Antibody Fv design against a Planctomycetota SEC-C domain-containing protein

This site posed a problem of mixed chemistry: a binder had to cover the leucines and threonines of a largely helical surface while accommodating the acidic and basic side chains scattered around them. The target was a SEC-C domain-containing protein from Planctomycetota, possibly one domain of it. All structures and binding outcomes here were computed, not measured.

Target: MTALSRGYVWSQGVPMGLYTRQKIENWVSDFCGSDAVLSLSTGIREYAPELLTTFLVAACEARDVEPEEIEEPDLKPALLKLARLQLPASVKLEVPALCGEMLADLESQGRLSGGRVLGAYVRALKEAFAEDASGKPKPITRPGSRIGRNDPCPCGSGRKYKKCCGND

Starting Fv: VH: QVQLKESGPGLVAPSQSLSITCTVSGFPIALRYFHWVRQPPGKGLEWLGIIEHDGDTDYDSALMSRLSISKDNSKSQVFLKMNSLQSTDTAMYYCASGLAFDPIGMDYWGQGTLVTVSA VL: DVLMTQTPLSLPVSLGDQASISCRSSQILVDSNGKTYLEWYLQKPGQSPKLLIYKVSRRFSGVPDRFSGSGSGTDFTLKISGVEAEDLGVYYCFQITHSPYTFGGGTQLEIK

The two are predicted to dock like this:
């Protein structure tokens, strides 16, 4: 890993989006190696590095922002994606708390302004997370948009809707 | 610390079936999707199919009638089966993974296992 | 299915040169959310492929900044500013926007 030091002059720091994944991974590794994780059960700790990476990546993806720029509207969609993972039920119960602790830790490390408030918001989503984790049906159906995820995509590709036009 | 390792039969006769196991260590496979990719000797990479974190699958159009991908989360293993082998199925076979809901396709790759289809 | 066409098939360079590799798709690689999932991989001799670039232009962890990706729609480019010996191998573009996912045919970067 030698090219990052090759004499570039960064007038405003690291360019946006170029090394975002490495930054997220480093921040998650710092958290998972710290005392902050000790408030959580040992069962979630083996999942925590990839759960938190998924959470932060998903939170950044919607608006293409850096993790320092995460805002409240980014958090609920990211958290609810984790509800769909095939995790042990006891691990799922702790996911909102895990993600909330991560956000609070990011503020304490000077990495995310407002991280404690954002963390509290995420913890408050426990009921919404539990409902989505139970697999409850989506409540709203639009006229003409009743294409199942595994149905042929209407674009004519012959692929499942979820793998083509329905992929978010 | 994260490792994917393919284990396959090496030499297989034509018309027989191929079974390859990808054994995963260093992370829970419940959080990941897995691709199978092959490379015939001296040729390019060919995508074969994917199994998502929830077990849903999709395959290359030309090969889908002969392919089956499955997994066992408790054993941290992902499986590829291919039926009706021909000499053109001779290739290095790779498993590769990505994190669920990640914009990245394949951030980890196995070392590959060579399968030769010969009479 | 999406056909991915890479040019050139072989690219001889001198060390220190800039290299440019083109990847063209038969379909627009923008999904319904406006996102493009176009990737570049390097396979060095005797090794598994390694991710270099994802989402058109984002470098993966540890990838030197001499690698840059660009493009939109159906036309994508990987550039290497100041080719080093460790950059030699075969480069593949890969689209993961539309299933079934597809690789380009590869471009071999080699020393003159």
């Amino acid at each position: 890993m030698t090219a990052l030091s090759r004499g570039y002059v960064w007038s405003q720091g690291v360019p946006m989006g170029l090394y975002t994944r490495q930054k997220i991974e480093n921040w998650v590794s710092d958290f998972c190696g710290s005392d902050a994780v000790l408030s959580l059960s040992t069962g979630i700790r083996e999942y925590a590095p990839e759960l938190l990476t998924t959470f932060l990546v998903a939170a950044c993806e919607a608006r293409d922002v850096e993790p320092e720029e995460i805002e409240e509207p980014d958090l609920k969609p990211a958290l609810l994606k984790l509800a769909r993972l095939q995790l042990p039920a006891s691990v799922k119960l702790e996911v909102p708390a895990l993600c909330g602790e991560m956000l609070a830790d990011l503020e304490s490390q000077g990495r995310l302004s407002g991280g404690r408030v954002l963390g509290a918001y995420v913890r408050a989503l426990k009921e919404a997370f539990a409902e989505d984790a139970s697999g409850k049906p989506k409540p709203i159906t639009r006229p003409g948009s009743r294409i199942g995820r595994n149905d042929p995509c209407p674009c004519g590709s012959g692929r499942k809707y979820k793998k083509c036009c329905g992929n978010d | 610390q994260v490792q994917l390792k393919e284990s396959g039969p090496g030499l297989v006769a034509p018309s027989q079936s191929l079974s390859i196991t990808c054994t995963v260590s260093g992370f829970p496979i419940a959080l990941r999707y897995f691709h199978w990719v092959r490379q015939p000797p001296g040729k390019g990479l060919e995508w074969l199919g994917i199994i998502e974190h929830d077990g849903d699958t999709d395959y290359d159009s030309a090969l889908m009638s002969r392919l089956s991908i499955s997994k066992d989360n408790s054993k941290s293993q992902v499986f590829l089966k291919m039926n009706s082998l021909q000499s053109t199925d001779t290739a290095m076979y790779y498993c590769a993974s990505g994190l669920a809901f990640d914009p990245i396709g394949m951030d980890y790759w196995g070392q590959g296992t060579l399968v030769t289809v010969s009479a | 299915d999406v056909l991915m066409t890479q040019t050139p098939l072989s690219l001889p360079v001198s060390l220190g040169d800039q290299a440019s590799i083109s990847c063209r798709s038969s379909q627009i690689l923008v999904d319904s959310n406006g996102k493009t999932y176009l990737e570049w991989y390097l396979q060095k001799p005797g090794q598994s492929p390694k991710l270099l670039i994802y989402k058109v232009s984002r470098r993966f962890s540890g990838v030197p900044d001499r690698f840059s990706g660009s493009g939109s729609g159906t036309d994508f480019t990987l550039k290497i500013s100041g080719v080093e010996a460790e950059d030699l191998g075969v480069y593949y573009c890969f689209q993961i926007t539309h299933s079934p996912y597809t690789f380009g045919g590869g471009t071999q970067l080699e020393i003159k």

Numbering is sequential along each chain. Each step mutated the current lead, initially the starting Fv, and was compared with it.

Step 1 combined heavy-chain D102K with light-chain P100K, which was predicted to be strongly detrimental to binding. D102, in CDR-H3, had formed a salt bridge with target R21, while P100 had no consistent contact. The variant could not be placed reliably. Lysine facing arginine plausibly turned attraction into repulsion.

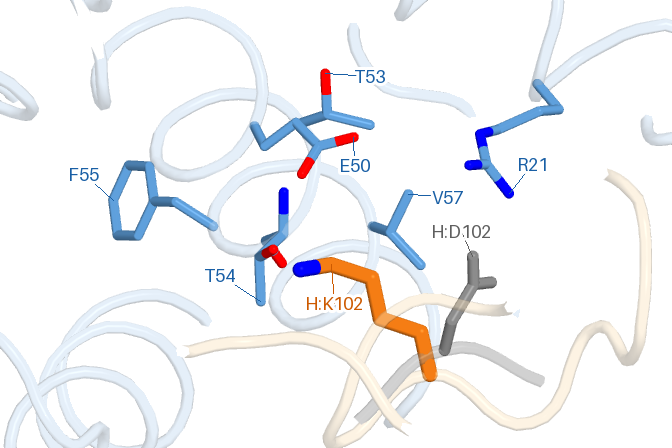
Heavy-chain D102K overlaid on the earlier pose near target R21 and E50, with the old side chain gray, the new one orange and target residues blue. Each close-up shows one of several predicted models, with close polar atoms joined by dashes; the text counts only contacts that most of the models share.

In step 2, heavy-chain H53F with light-chain R59L seemed to enhance predicted affinity. In CDR-H2, H53 had rested against target L85, and phenylalanine covered R84 as well. In CDR-L2, leucine kept the backbone hydrogen bond to target L18 and packed against both L18 and Y19, where arginine had packed only against Y19. Both probably suited their nonpolar neighbors, though their contributions could not be separated. The pose shifted, and heavy-chain E52 and T57 lost their links to target K163 and K160. This variant became the current lead.

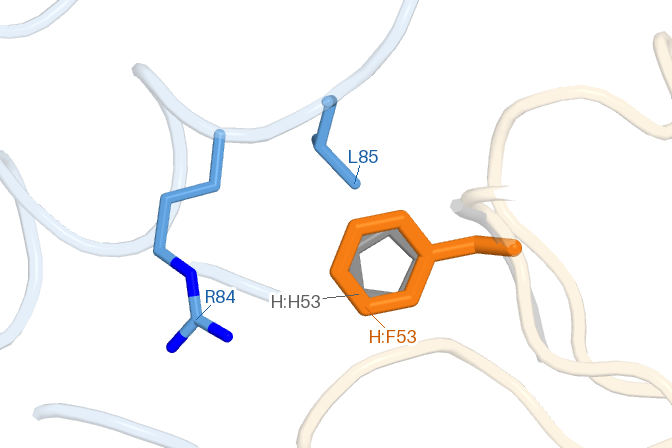
Heavy-chain H53F with target R84 and L85.

Step 3 introduced heavy-chain F101D and D102G, and predicted affinity fell sharply. F101 had lain against target T54 and K81, and D102 had paired with R21. No dependable pose emerged, perhaps because CDR-H3 lost an aromatic surface and a salt bridge together.

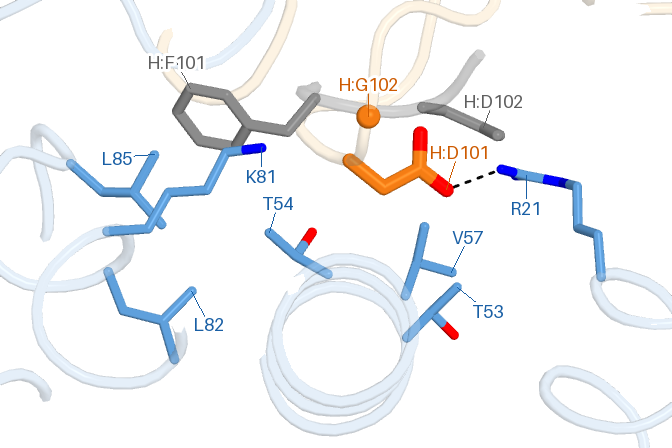
Heavy-chain F101D and D102G near target R21, T54 and K81.

With step 4's heavy-chain P103E and light-chain Y54H, modelled binding appeared greatly diminished. P103 had sat against target E61, so glutamate risked repulsion there. Framework Y54 had packed against target R21 and hydrogen-bonded to its backbone, a reach that histidine might not match. The variant's placement was uncertain.

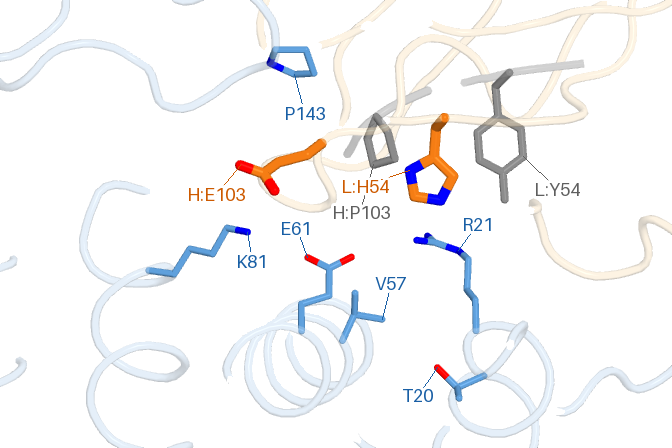
Heavy-chain P103E and light-chain Y54H near target R21 and E61.

Step 5, heavy-chain L99S with light-chain S32E, greatly weakened predicted binding. L99 in CDR-H3 had covered target E50, T53 and T54, and S32 in CDR-L1 had touched R146. No reliable complex resulted. Serine probably left the helix face underfilled, and any attraction between the new glutamate and R146 did not rescue the pair.

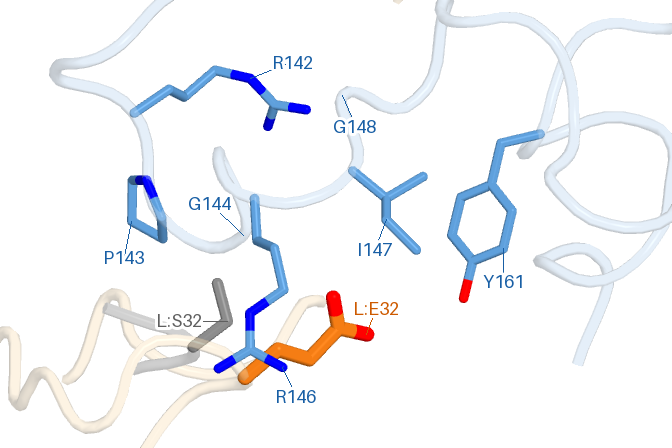
Light-chain S32E near target R142 and R146.

For predicted binding, step 6's heavy-chain P103F and light-chain K55A were highly detrimental. P103 had contacted target E61, and K55 in CDR-L2 had formed salt bridges with E61 and D64. Neither replacement held a consistent contact. Light-chain Y37 also lost its hydrogen bond to E61, and light-chain L59 its bond to target L18. Removing a positive charge while adding bulk likely unsettled this acidic patch.

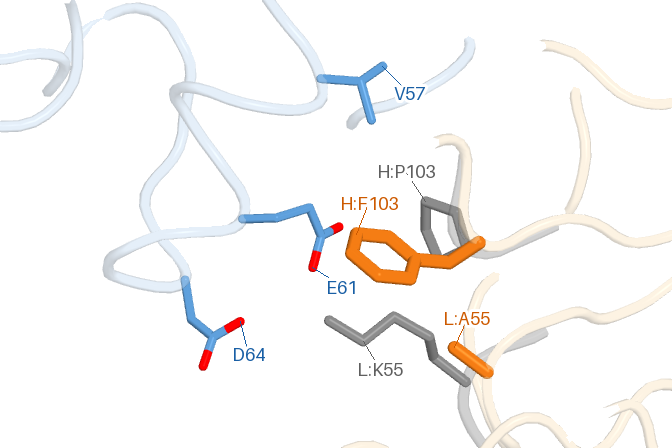
Heavy-chain P103F and light-chain K55A near target E61 and D64.

In step 7, heavy-chain L31I and E52D seemed to diminish computed affinity severely. L31, in CDR-H1, had nestled among target Y47, E50, L51 and L87, whereas E52 only grazed K162. The model found no trustworthy pose. Both mutations were conservative, so the size of the loss was hard to explain, though this niche may have been sensitive to shape.

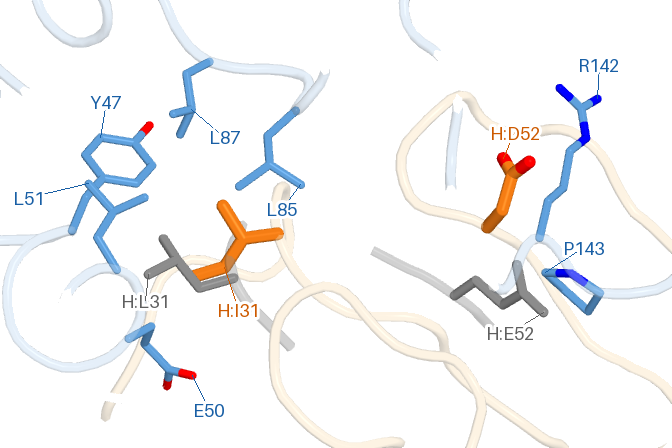
Heavy-chain L31I and E52D, with target Y47, E50, L51 and L87.

Step 8 paired heavy-chain F53W with D56N, and predicted affinity dropped steeply. F53 had covered target R84 and L85, while D56 had only brushed K162. The variant had no well-defined pose. Tryptophan may have been too large for the space that phenylalanine filled.

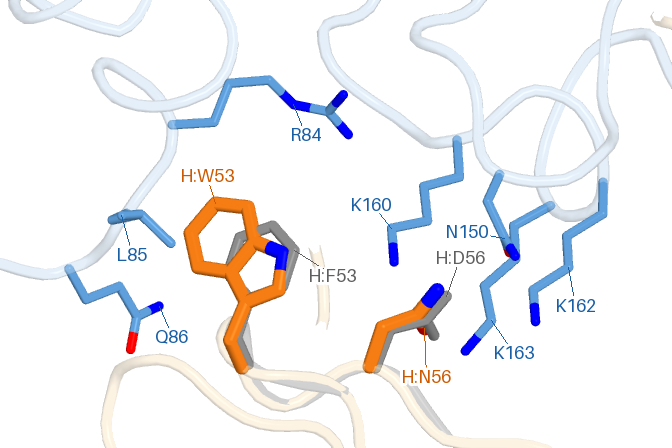
Heavy-chain F53W and D56N overlaid on the earlier pose near target R84, L85 and K162.

In the presence of heavy-chain D54E and light-chain S61E, step 9, modelled binding appeared much reduced. D54 had made only slight contact with target Q86, but S61 had packed against Q22 and hydrogen-bonded to E25. No reliable pose remained. A glutamate in place of that serine would probably have repelled E25.

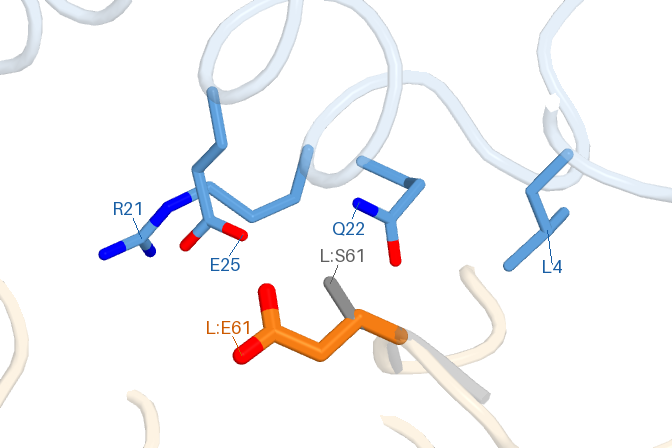
Light-chain S61E overlaid on the earlier pose near target Q22 and E25.

Step 10, heavy-chain P28Y with T57G, markedly weakened predicted binding. P28 had rested against target Y47, and T57 no longer had a regular partner. The complex could not be modelled with confidence. Losing proline and gaining glycine may have loosened CDR-H1 and CDR-H2, or tyrosine may have crowded Y47.

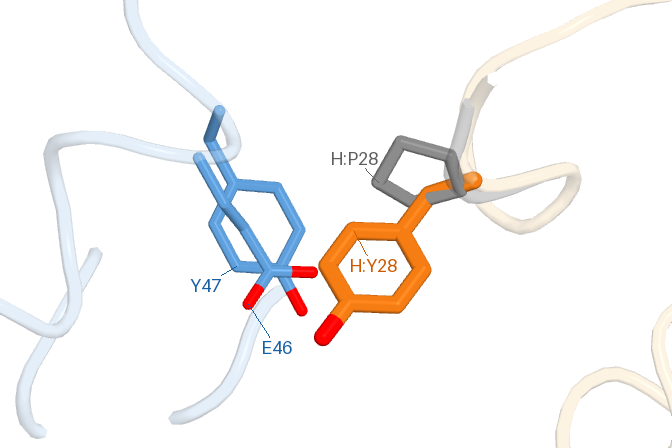
Heavy-chain P28Y overlaid on the earlier pose near target E46 and Y47.

Step 11's heavy-chain L31R and L99R were predicted to be very harmful to binding. These leucines had flanked target E50, with L31 also against Y47, L51 and L87, and L99 against T53 and T54. No credible pose was found. Burying two long, charged side chains probably cost more than pairing with E50 could repay.

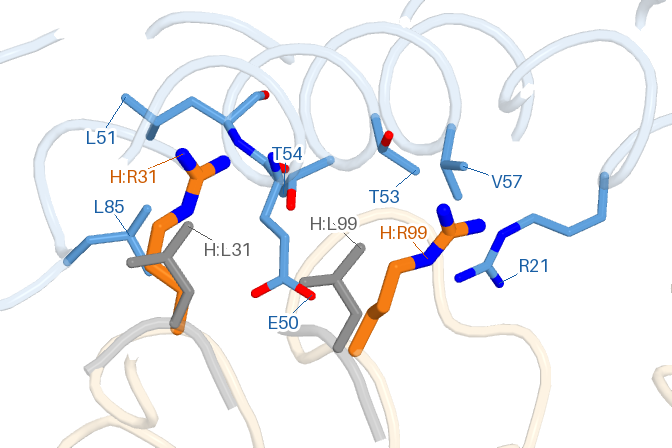
Heavy-chain L31R and L99R overlaid on the earlier pose near target E50, L51, T53 and T54.

In step 12, heavy-chain A30V with light-chain Y54F seemed to lower predicted affinity. A30 in CDR-H1 had skimmed target L85 and Q86, and valine packed against Y47 and Q86. Phenylalanine, lacking tyrosine's hydroxyl, lost the hydrogen bond to target R21 and scarcely reached it. The pose shifted, with heavy-chain P28 gaining target E46 and heavy-chain L31 losing L87. The loosened hold on R21 may have outweighed the added packing.

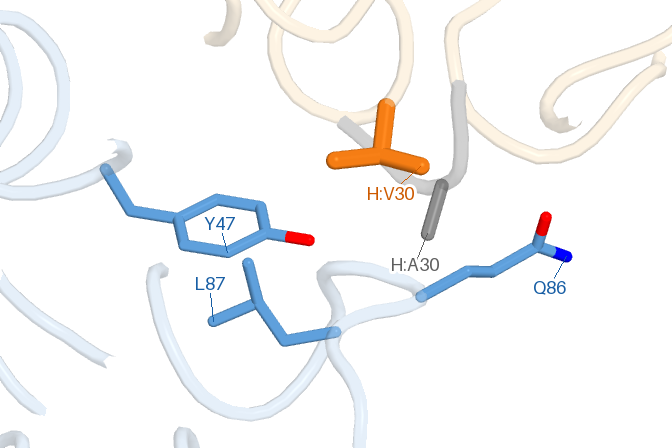
Heavy-chain A30V with target Y47, Q86 and L87.

Step 13 brought heavy-chain I104S and light-chain K35R, and predicted affinity went far down. I104 had packed against target R21. K35, in CDR-L1, had hydrogen-bonded to the backbone of target E61 and A62 and paired with D64. The variant's pose was unreliable. Serine offered less cover for R21, and arginine, despite keeping the charge, may not have fitted lysine's bonding geometry.

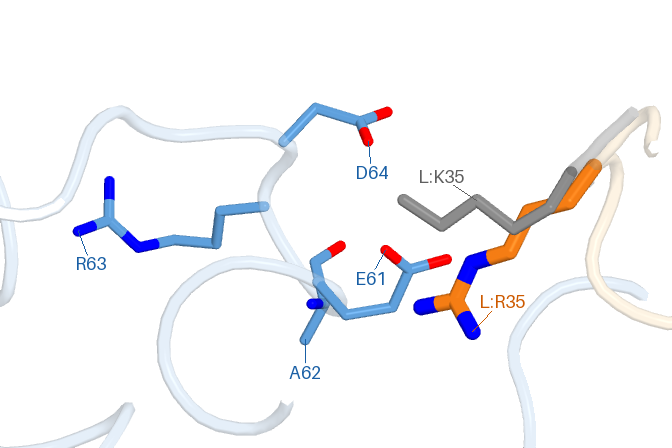
Light-chain K35R overlaid on the earlier pose near target E61, A62 and D64.

With heavy-chain L31K and E52Y in step 14, computed binding appeared far weaker. Lysine put a charge where L31 had met target Y47, L51 and L87, and tyrosine replaced a glutamate only marginally touching K162. No convincing pose emerged. The result again suggested a preference for leucine at position 31, although every replacement had come with a second mutation.

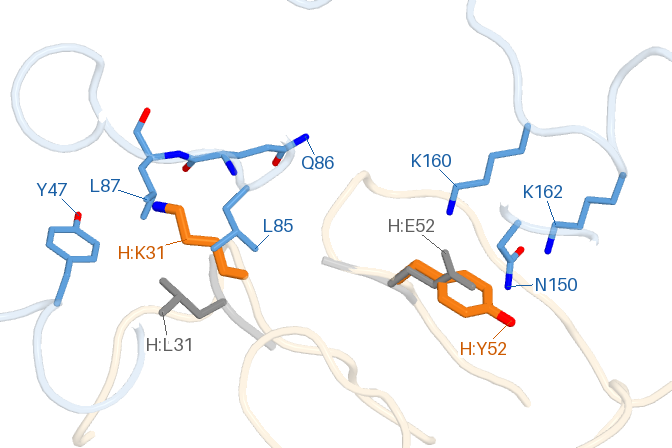
Heavy-chain L31K and E52Y overlaid on the earlier pose near target Y47, L87 and K162.

Step 15, heavy-chain D56T with D58E, had essentially no effect on predicted binding. These CDR-H2 aspartates had only grazed target K162 and R149, respectively, and neither replacement kept a steady contact. This edge of the interface apparently contributed little, which also made F53W the likelier problem in step 8. The current lead was retained.

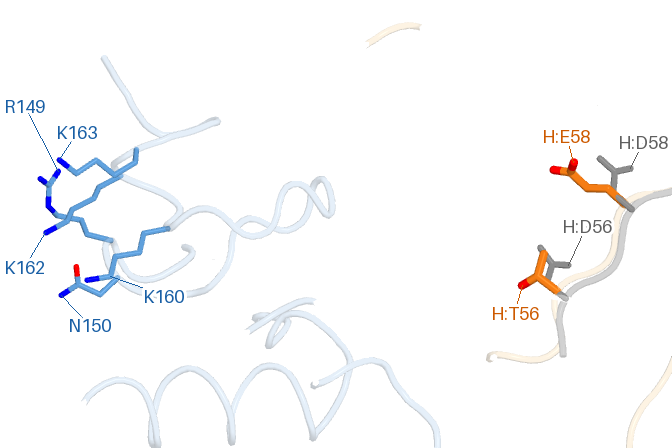
Heavy-chain D56T and D58E near target R149 and K162.

For predicted binding, step 16's heavy-chain A30V and light-chain R58K were beneficial. Valine firmed alanine's glancing contact with target Q86, although heavy-chain L31 lost its packing against Y47 and L87. In CDR-L2, R58 had hovered near target G17, L18, T20, D64 and E66. Lysine instead hydrogen-bonded to T20 and the G17 backbone and formed a salt bridge with E66, suggesting that its compact charged tip fitted better. Since A30V had also appeared in step 12, the light-chain partner probably decided the difference, though valine's own effect remained unknown. This variant became the current lead.

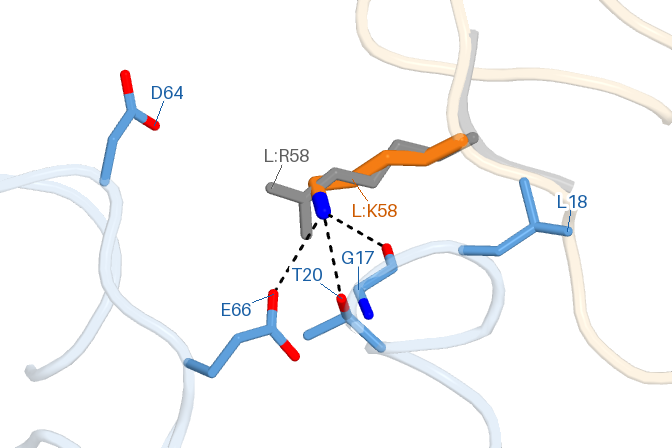
Light-chain R58K with target G17, T20 and E66.

In step 17, heavy-chain I104V with light-chain N33K seemed to leave predicted affinity intact. The shorter valine only brushed target R21, where isoleucine had packed against it. N33 had lacked a consistent contact, and lysine just reached target D168. Light-chain S61 lost its hydrogen bond to the backbone of target Q22. These small changes were apparently tolerated, but were not carried forward.

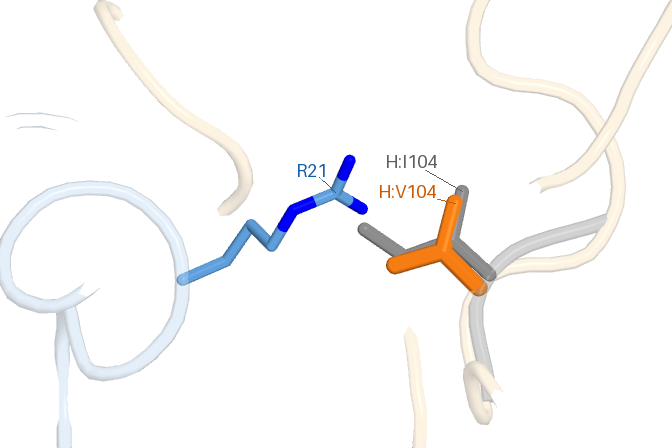
Heavy-chain I104V with target R21.

The best design was the step 16 variant, carrying heavy-chain A30V and H53F and light-chain R58K and R59L. It was predicted to bind far better than the starting Fv, with a confidently modelled interface.

Final Fv: VH: QVQLKESGPGLVAPSQSLSITCTVSGFPIVLRYFHWVRQPPGKGLEWLGIIEFDGDTDYDSALMSRLSISKDNSKSQVFLKMNSLQSTDTAMYYCASGLAFDPIGMDYWGQGTLVTVSA VL: DVLMTQTPLSLPVSLGDQASISCRSSQILVDSNGKTYLEWYLQKPGQSPKLLIYKVSKLFSGVPDRFSGSGSGTDFTLKISGVEAEDLGVYYCFQITHSPYTFGGGTQLEIK

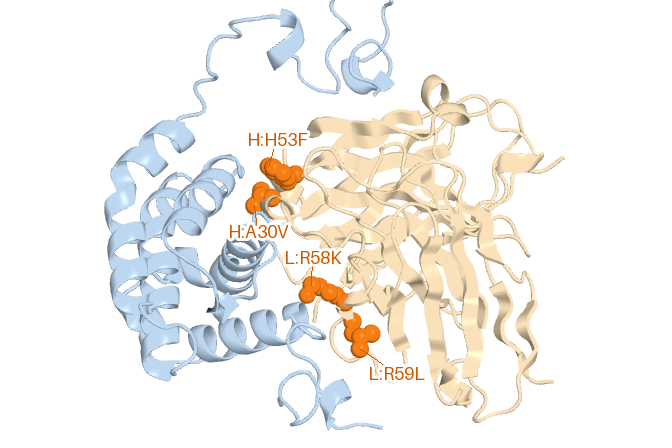
The final complex, with the target pale blue, the binder pale orange and side chains differing from the start as orange spheres.

Because mutations came in pairs, the preferences at individual positions were inferences. Along the target's helices, the predictions favored well-fitted nonpolar heavy-chain side chains: L31 against E50, L51 and L85, L99 and F101 around T54, F53 over R84 and L85, and prolines at 28 and 103. Target R21 was best served by heavy-chain D102 and D107, nonpolar cover from heavy-chain position 104, and light-chain Y54 with its hydroxyl. The acidic patch of target E61, D64 and E66 favored light-chain lysines at 35, 55 and 58. Light-chain L59 suited target L18 and Y19, and the small hydroxyl side chain of light-chain S61 suited E25.

The predictions disfavored new like charges facing target R21, E25 or E61, charged or small polar replacements for the packing residues, and larger rings at heavy-chain 28, 53 or 103. Even conservative swaps appeared risky at closely fitted positions, whereas peripheral heavy-chain 56 and 58 and light-chain 33 left some room for change.